A minibinder against a Micromonospora peptidoglycan binding-like domain

The target is a peptidoglycan binding-like domain-containing protein from Micromonospora, and the sequence used here may be one domain of it. Its site is a mostly helical surface flanked by loops, with aromatic and aliphatic side chains among exposed backbone groups.

Target sequence: MRFGIALALSASMLFAGTPAVASPISVNALSTCNNWRSYNGADVPSYGTNVSCVLRRGNTGKGVFQLQVTMNVCYDYVLAIQGVYPLTADSQFGPSTEKAFRAVQRAVGVTDDGVYGPTTREAMLHQGSNGTGCKWV

Starting minibinder, 73 residues: MDKKEEIEEFYEEIVEALSKRKGGLTPEQEELLEEIYEEAYNDPDYTLKEFSNYLSNRMYLDEDGDVKPRKKR

This is the structural model for those sequences.
Amino acid sequence: MRFGIALALSASMLFAGTPAVASPISVNALSTCNNWRSYNGADVPSYGTNVSCVLRRGNTGKGVFQLQVTMNVCYDYVLAIQGVYPLTADSQFGPSTEKAFRAVQRAVGVTDDGVYGPTTREAMLHQGSNGTGCKWV
Amino acid sequence: MDKKEEIEEFYEEIVEALSKRKGGLTPEQEELLEEIYEEAYNDPDYTLKEFSNYLSNRMYLDEDGDVKPRKKR
Repeated sequence: MRFGIALALSASMLFAGTPAVASPISVNALSTCNNWRSYNGADVPSYGTNVSCVLRRGNTGKGVFQLQVTMNVCYDYVLAIQGVYPLTADSQFGPSTEKAFRAVQRAVGVTDDGVYGPTTREAMLHQGSNGTGCKWV
Repeated sequence: MDKKEEIEEFYEEIVEALSKRKGGLTPEQEELLEEIYEEAYNDPDYTLKEFSNYLSNRMYLDEDGDVKPRKKR
């Protein structure tokens, strides 16, 4: 019944003294997406030309707008389940945008922490440039 | 939870939510959703992520909230 002991022991015993590799908080070091760009055939939130950026509750601007559009286009059914479809693409990461985004995170099998970053970017589809459906980036 | 159980639960949630929207589901829309689900069910490698992303590329909701097919790409 106490296989939970293995959780602590396996982590410590297998690589004791291996720090920092688990520094998954790279999103805290990334700039806020302030724009969007075409990237791998899709319109993707960006900081300048860099798609490695973050969006979260309280952010505003063109990056938020593009995330909102992408969710409406590619995850309309997810938003409908949550009662937030269509999402107002107002460039403001407010409560409805957070609710929608967390639901998208769950649908694509990532932690629903409400933070758009590289991990979620790679897990979700984005609106295709030139109206070509939804694409991986 | 088993991958297929997770996909099944999500699929049932989708069908329920869409059935309650204005217009409901037509037989053609039900057939589309069933086709998408069966493809995931018959592929042992499908995850929830892959099912969700496949669904996103096979259908959309129009202005009236009606399920429409997408062109395959």

All structures and binding outcomes here come from computational prediction, not from measurement.

At the start, F10, I14 and A17 on binder helix 1 together cover target Y77, I81 and A107. Binder helix 3 contributes L48, K49, S52, N53, L55 and S56, while L61 and R70 reach the target from strand 1 and a loop. Each mutant is compared with its parent, the best design so far.

The first mutant, L48M/L61Y/R73I, is predicted to bind far worse. In the parent, L48 rests on target A107, L61 lies against target D76 and Y85, and terminal R73 grazes target T132. The mutant cannot be placed reliably, and no single mutation can be blamed.

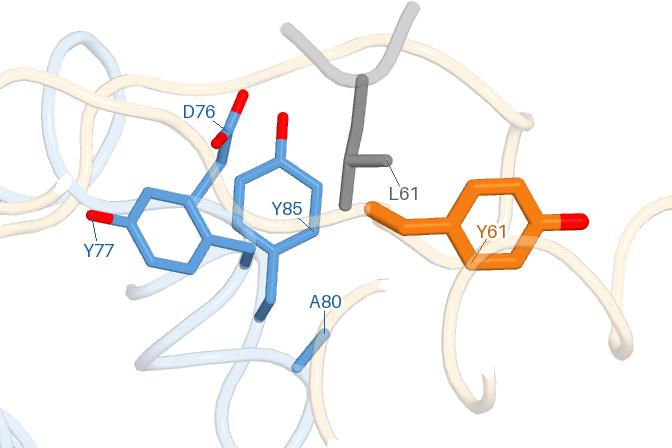
L61Y overlaid on the parent's pose near target D76 and Y85, with the old side chain gray, the new one orange and target residues blue. Throughout, dashed lines are the polar contacts of just the one model drawn; the text goes by what most predictions agree on, which may be fewer bonds.

I14A/S56T/R70P gives a large predicted loss, with no dependable binding geometry. Alanine shortens a side chain covering target Y77 and I81, threonine may crowd the hydrogen bonds from binder S56 to target C74 and Y77, and proline cannot reproduce arginine's bond to the target V73 backbone. Any of these could contribute.

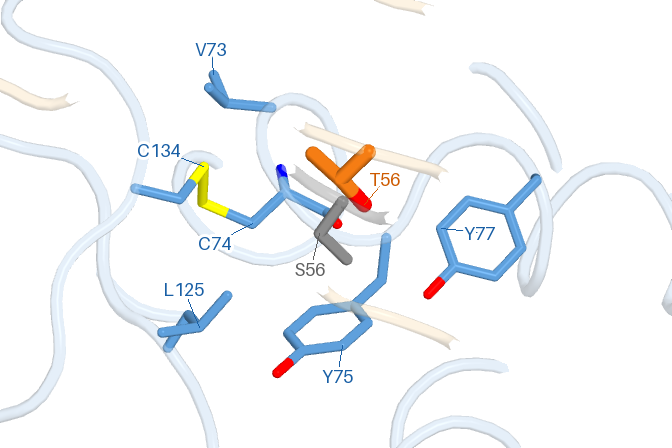
S56T overlaid on the parent's pose beside target C74, Y75 and Y77.

L61K alone is predicted to be severely damaging. The parent's leucine hydrogen-bonds to target D76 through its backbone and sits against D76 and target Y85. Lysine might seem a good partner for aspartate, but its placement is uncertain, suggesting that branched, nonpolar packing matters more here than opposite charge.

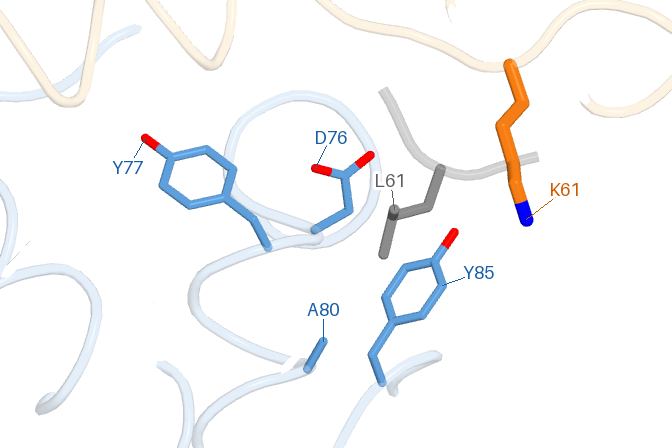
L61K superimposed on the parent's pose near target D76 and Y85.

L61R is expected to reduce affinity, though less sharply than lysine. Again no clear pose emerges. Both long, charged side chains appear to be poor substitutes for leucine against target D76 and the Y85 ring.

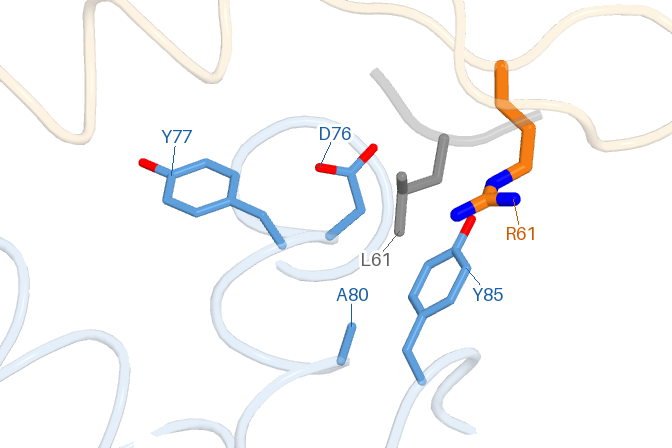
L61R superimposed on the parent's pose near target D76 and Y85.

E13F/I14S/D62T is predicted to bind much worse. Binder E13 and D62 only brush target I81 and Y85, respectively, whereas I14 packs against target Y77 and I81. A small polar serine on that hydrophobic patch is a plausible cause, but the new contacts are unresolved.

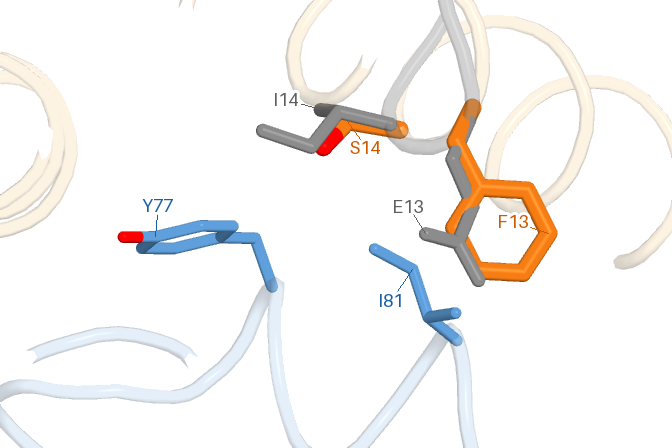
I14S and E13F with target Y77 and I81.

For E13Q/Y60F/R70E, the result is a predicted loss. Binder E13 and Y60 make only marginal contact, while R70 donates a hydrogen bond to the target V73 backbone, which a glutamate side chain cannot do. With combined mutations and no trustworthy pose, that explanation stays tentative.

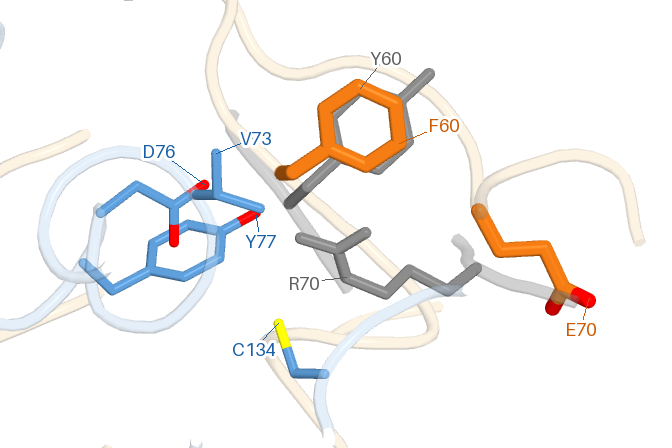
Y60F and R70E with target V73, D76 and Y77.

R21L/K49E/Y60M is predicted to be damaging, and its arrangement on the target is unclear. Binder R21 and Y60 are peripheral, but K49 lies across target V108, A123 and W136. Shortening that side chain and reversing its charge may be the main cost.

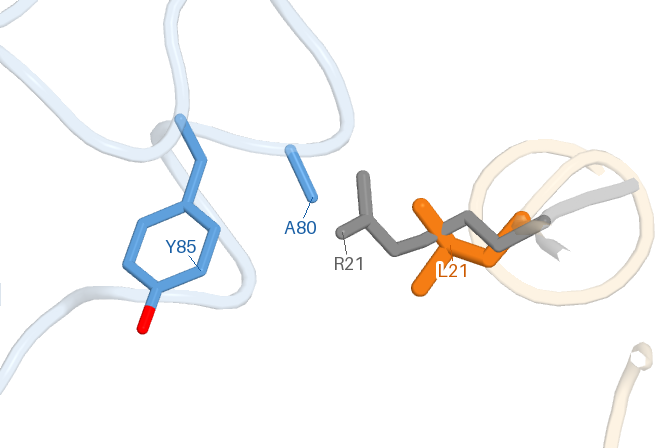
R21L overlaid on the parent's pose near target A80 and Y85.

K49R is expected to enhance affinity. Arginine keeps lysine's packing against target V108, A123 and W136 and adds a hydrogen bond to the V108 backbone. Its flat guanidinium group offers several donors, which probably suits the exposed carbonyls here. This mutant becomes the parent.

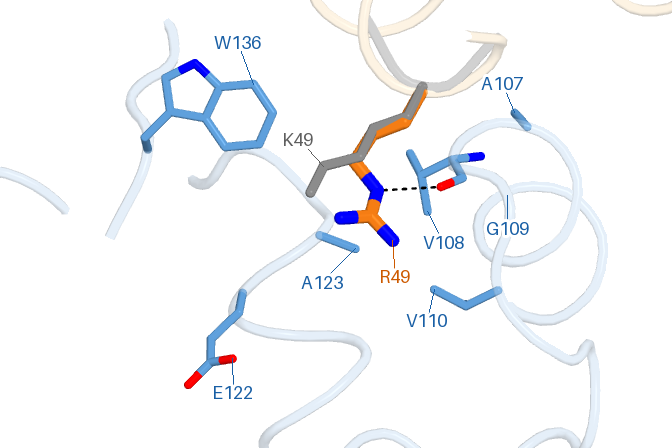
K49R among target V108, E122, A123 and W136.

On this parent, F10Y/I14L/L61R brings a large predicted loss and no reliable pose. It adds a hydroxyl to the ring lying on target Y77 and A107, changes the branching against target Y77 and I81, and repeats L61R. That last mutation was unfavorable alone, so the helix 1 mutations cannot be judged separately.

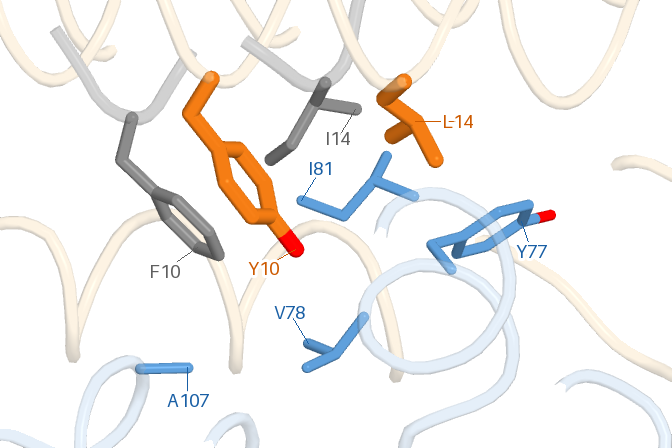
F10Y and I14L with target Y77, I81 and A107.

N57H, on helix 3, is predicted to bind far worse. The parent's asparagine only skims target L125 and C134, and the mutant has no well-defined placement. These contacts do not explain so large an effect.

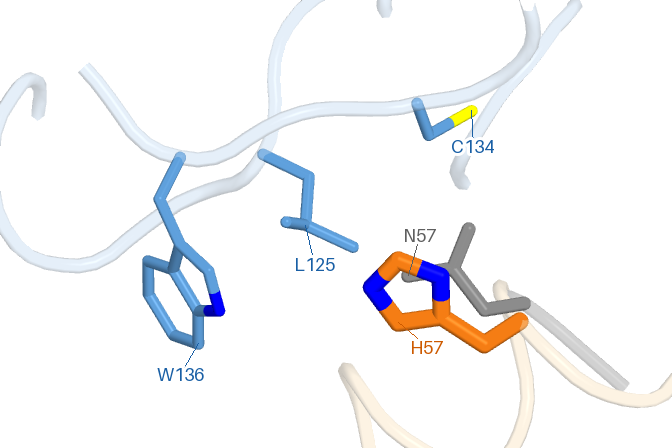
N57H beside target L125, C134 and W136.

E13K/I14L/N53D is expected to reduce affinity greatly. The helix 1 mutations alter packing at target I81. Binder N53 hydrogen-bonds to target Y75 and the A123 backbone while resting on L125 and W136. Aspartate removes its donor and puts a charge beside hydrophobic groups, a possible cause, although the new complex is too uncertain to inspect.

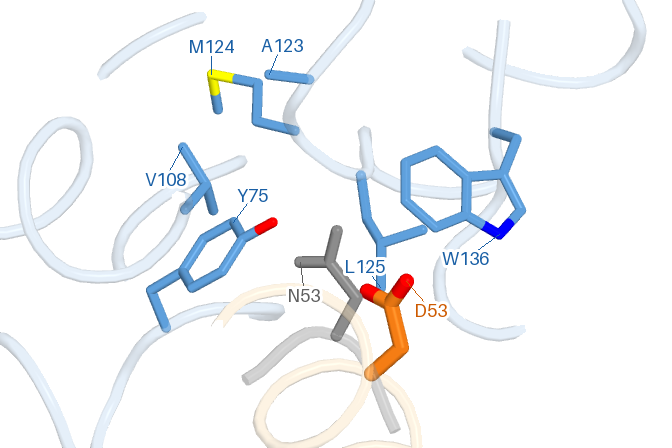
N53D overlaid on the parent's pose among target Y75, A123, L125 and W136.

R21Y/N53A/N57H is predicted to bind far better and becomes the parent, retaining R49. In a binder loop, Y21 now packs against target A80, which arginine hardly reached. A53 gives up asparagine's hydrogen bonds but stays against target L125 and W136, and H57 remains marginal. Elsewhere, binder M59 gains contact with target Y77, while the hydrogen bonds from S56 to target Y77 and from R70 to target V73 disappear.

Better nonpolar packing may outweigh the lost bonds. Since N57H alone was strongly unfavorable, either its companions compensate for it or it behaves differently beside them. No mutation can take sole credit.

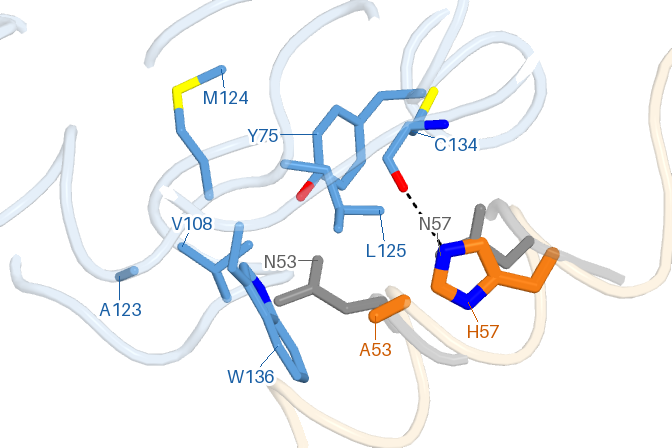
N53A and N57H with target Y75, L125, C134 and W136.

Against the new parent, E16D/T26S/S52A is a predicted loss. Binder positions 16 and 26 have no stable target contact before or after. A52 keeps its backbone hydrogen bond to target Y77 but loses serine's packing and hydrogen bond at target A107, making the missing hydroxyl the likeliest cause.

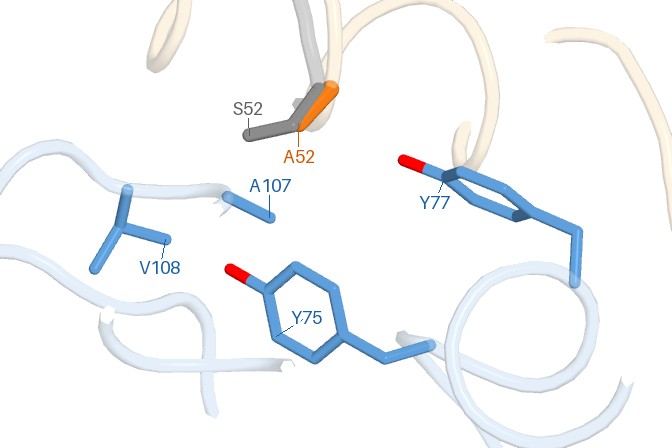
S52A with target Y77, A107 and V108.

L18F, on helix 1, is predicted to be highly damaging. Leucine scarcely meets target A80; phenylalanine packs against target I81, but the binder shifts. Binder L48 and L61 gain contacts with target G109 and A80, respectively, while F10 and I14 leave target Y77 and R49 loses the bond it makes in this parent to the target E122 backbone. The larger ring seems to gain its contact by displacing more useful ones.

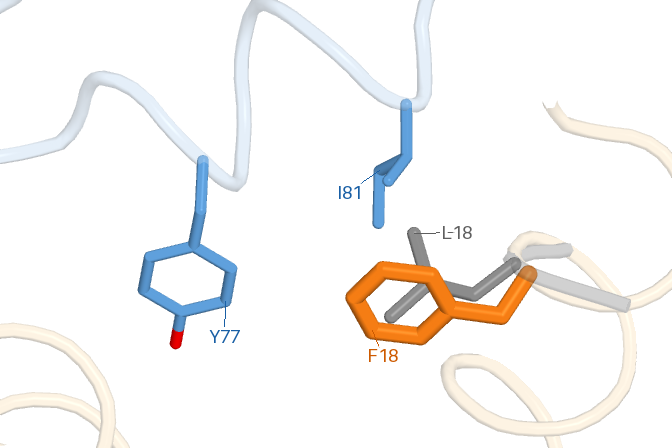
L18F near target Y77 and I81, with the parent overlaid on the new pose.

K3E/D45E/S52A is predicted to bind worse. Binder positions 3 and 45 make no persistent contact in either form. A52 again loses the interactions with target A107, and R49 loses its bond to target E122. The same loss with different companions strengthens the case for serine without isolating it.

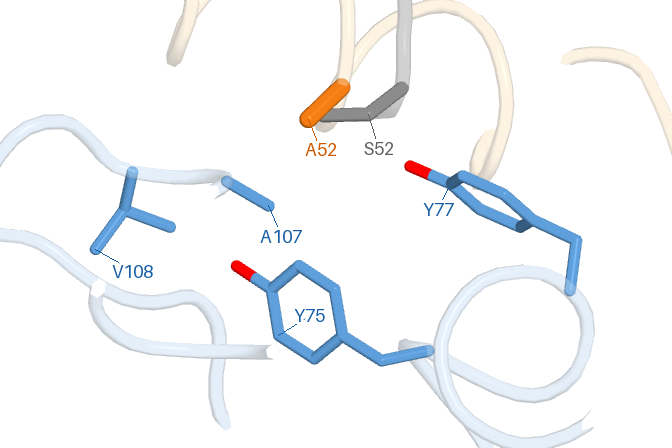
S52A beside target Y75, Y77 and A107.

With L48Y, affinity is expected to fall sharply. Tyrosine still rests on target A107, but other helix 3 contacts suffer: R49 loses its bond to the target A123 backbone, S52 its packing against target A107, and A53 its contact with target L125. The extra bulk probably disturbs how the helix sits.

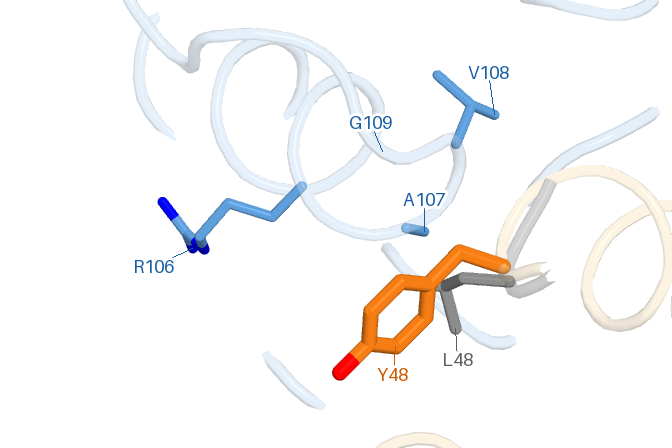
L48Y next to target R106, A107 and G109.

I14W produces a large predicted loss. Isoleucine fits against target Y77 and I81, whereas the tryptophan mutant finds no convincing pose. Both residues are hydrophobic, so size or shape is the likely problem.

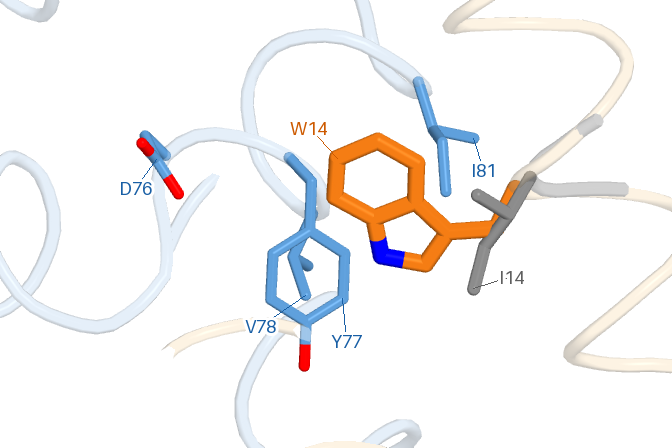
I14W overlaid on the parent's pose near target Y77 and I81.

S52A/M59I/E63K is predicted to bind much worse. A52 again loses hold of target A107, and on strand 1, I59 only grazes target Y77, where methionine packed. Binder position 63 has no lasting contact either way, and new packing of H57 against target L125 does not compensate. Isoleucine's shorter reach may explain why this loss exceeds those of the other S52A mutants.

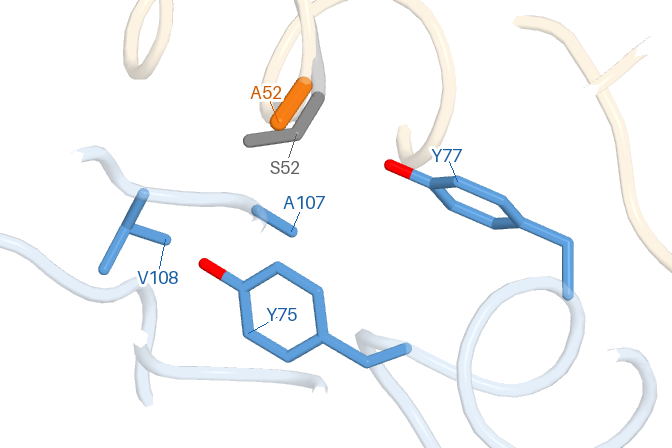
S52A among target Y75, Y77, A107 and V108.

The best design carries R21Y, K49R, N53A and N57H. It is predicted to bind far better than the start, and its interface is modelled with confidence.

Final sequence: MDKKEEIEEFYEEIVEALSKYKGGLTPEQEELLEEIYEEAYNDPDYTLREFSAYLSHRMYLDEDGDVKPRKKR

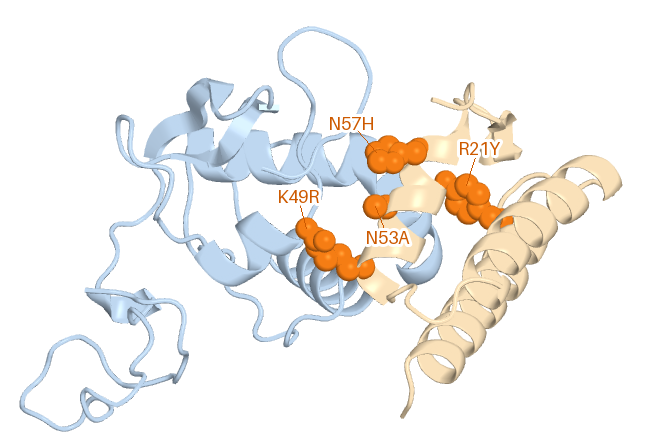
The final complex, with the target pale blue, the binder pale orange and side chains that differ from the start as orange spheres.

The predictions favor a binder that covers target Y77 and I81 with closely fitting nonpolar side chains, here F10, I14, A17, L55 and M59, and keeps leucine at 61 against target D76 and Y85. On helix 3 they favor leucine at 48 and probably serine at 52 against target A107, with S56 bonding to the target C74 backbone. Position 49 does best as arginine, which packs against target V108, A123 and W136 and, in the final design, bonds to the E122 and A123 backbone. A small A53 against target L125 and W136 and an aromatic Y21 against target A80 are supported only as a set with H57. The predictions argue against positive charge at binder position 61, bulky aromatics at 14, 18 and 48, and N57H on its own, and less certainly against small residues at 14 or acidic ones at 49 and 53.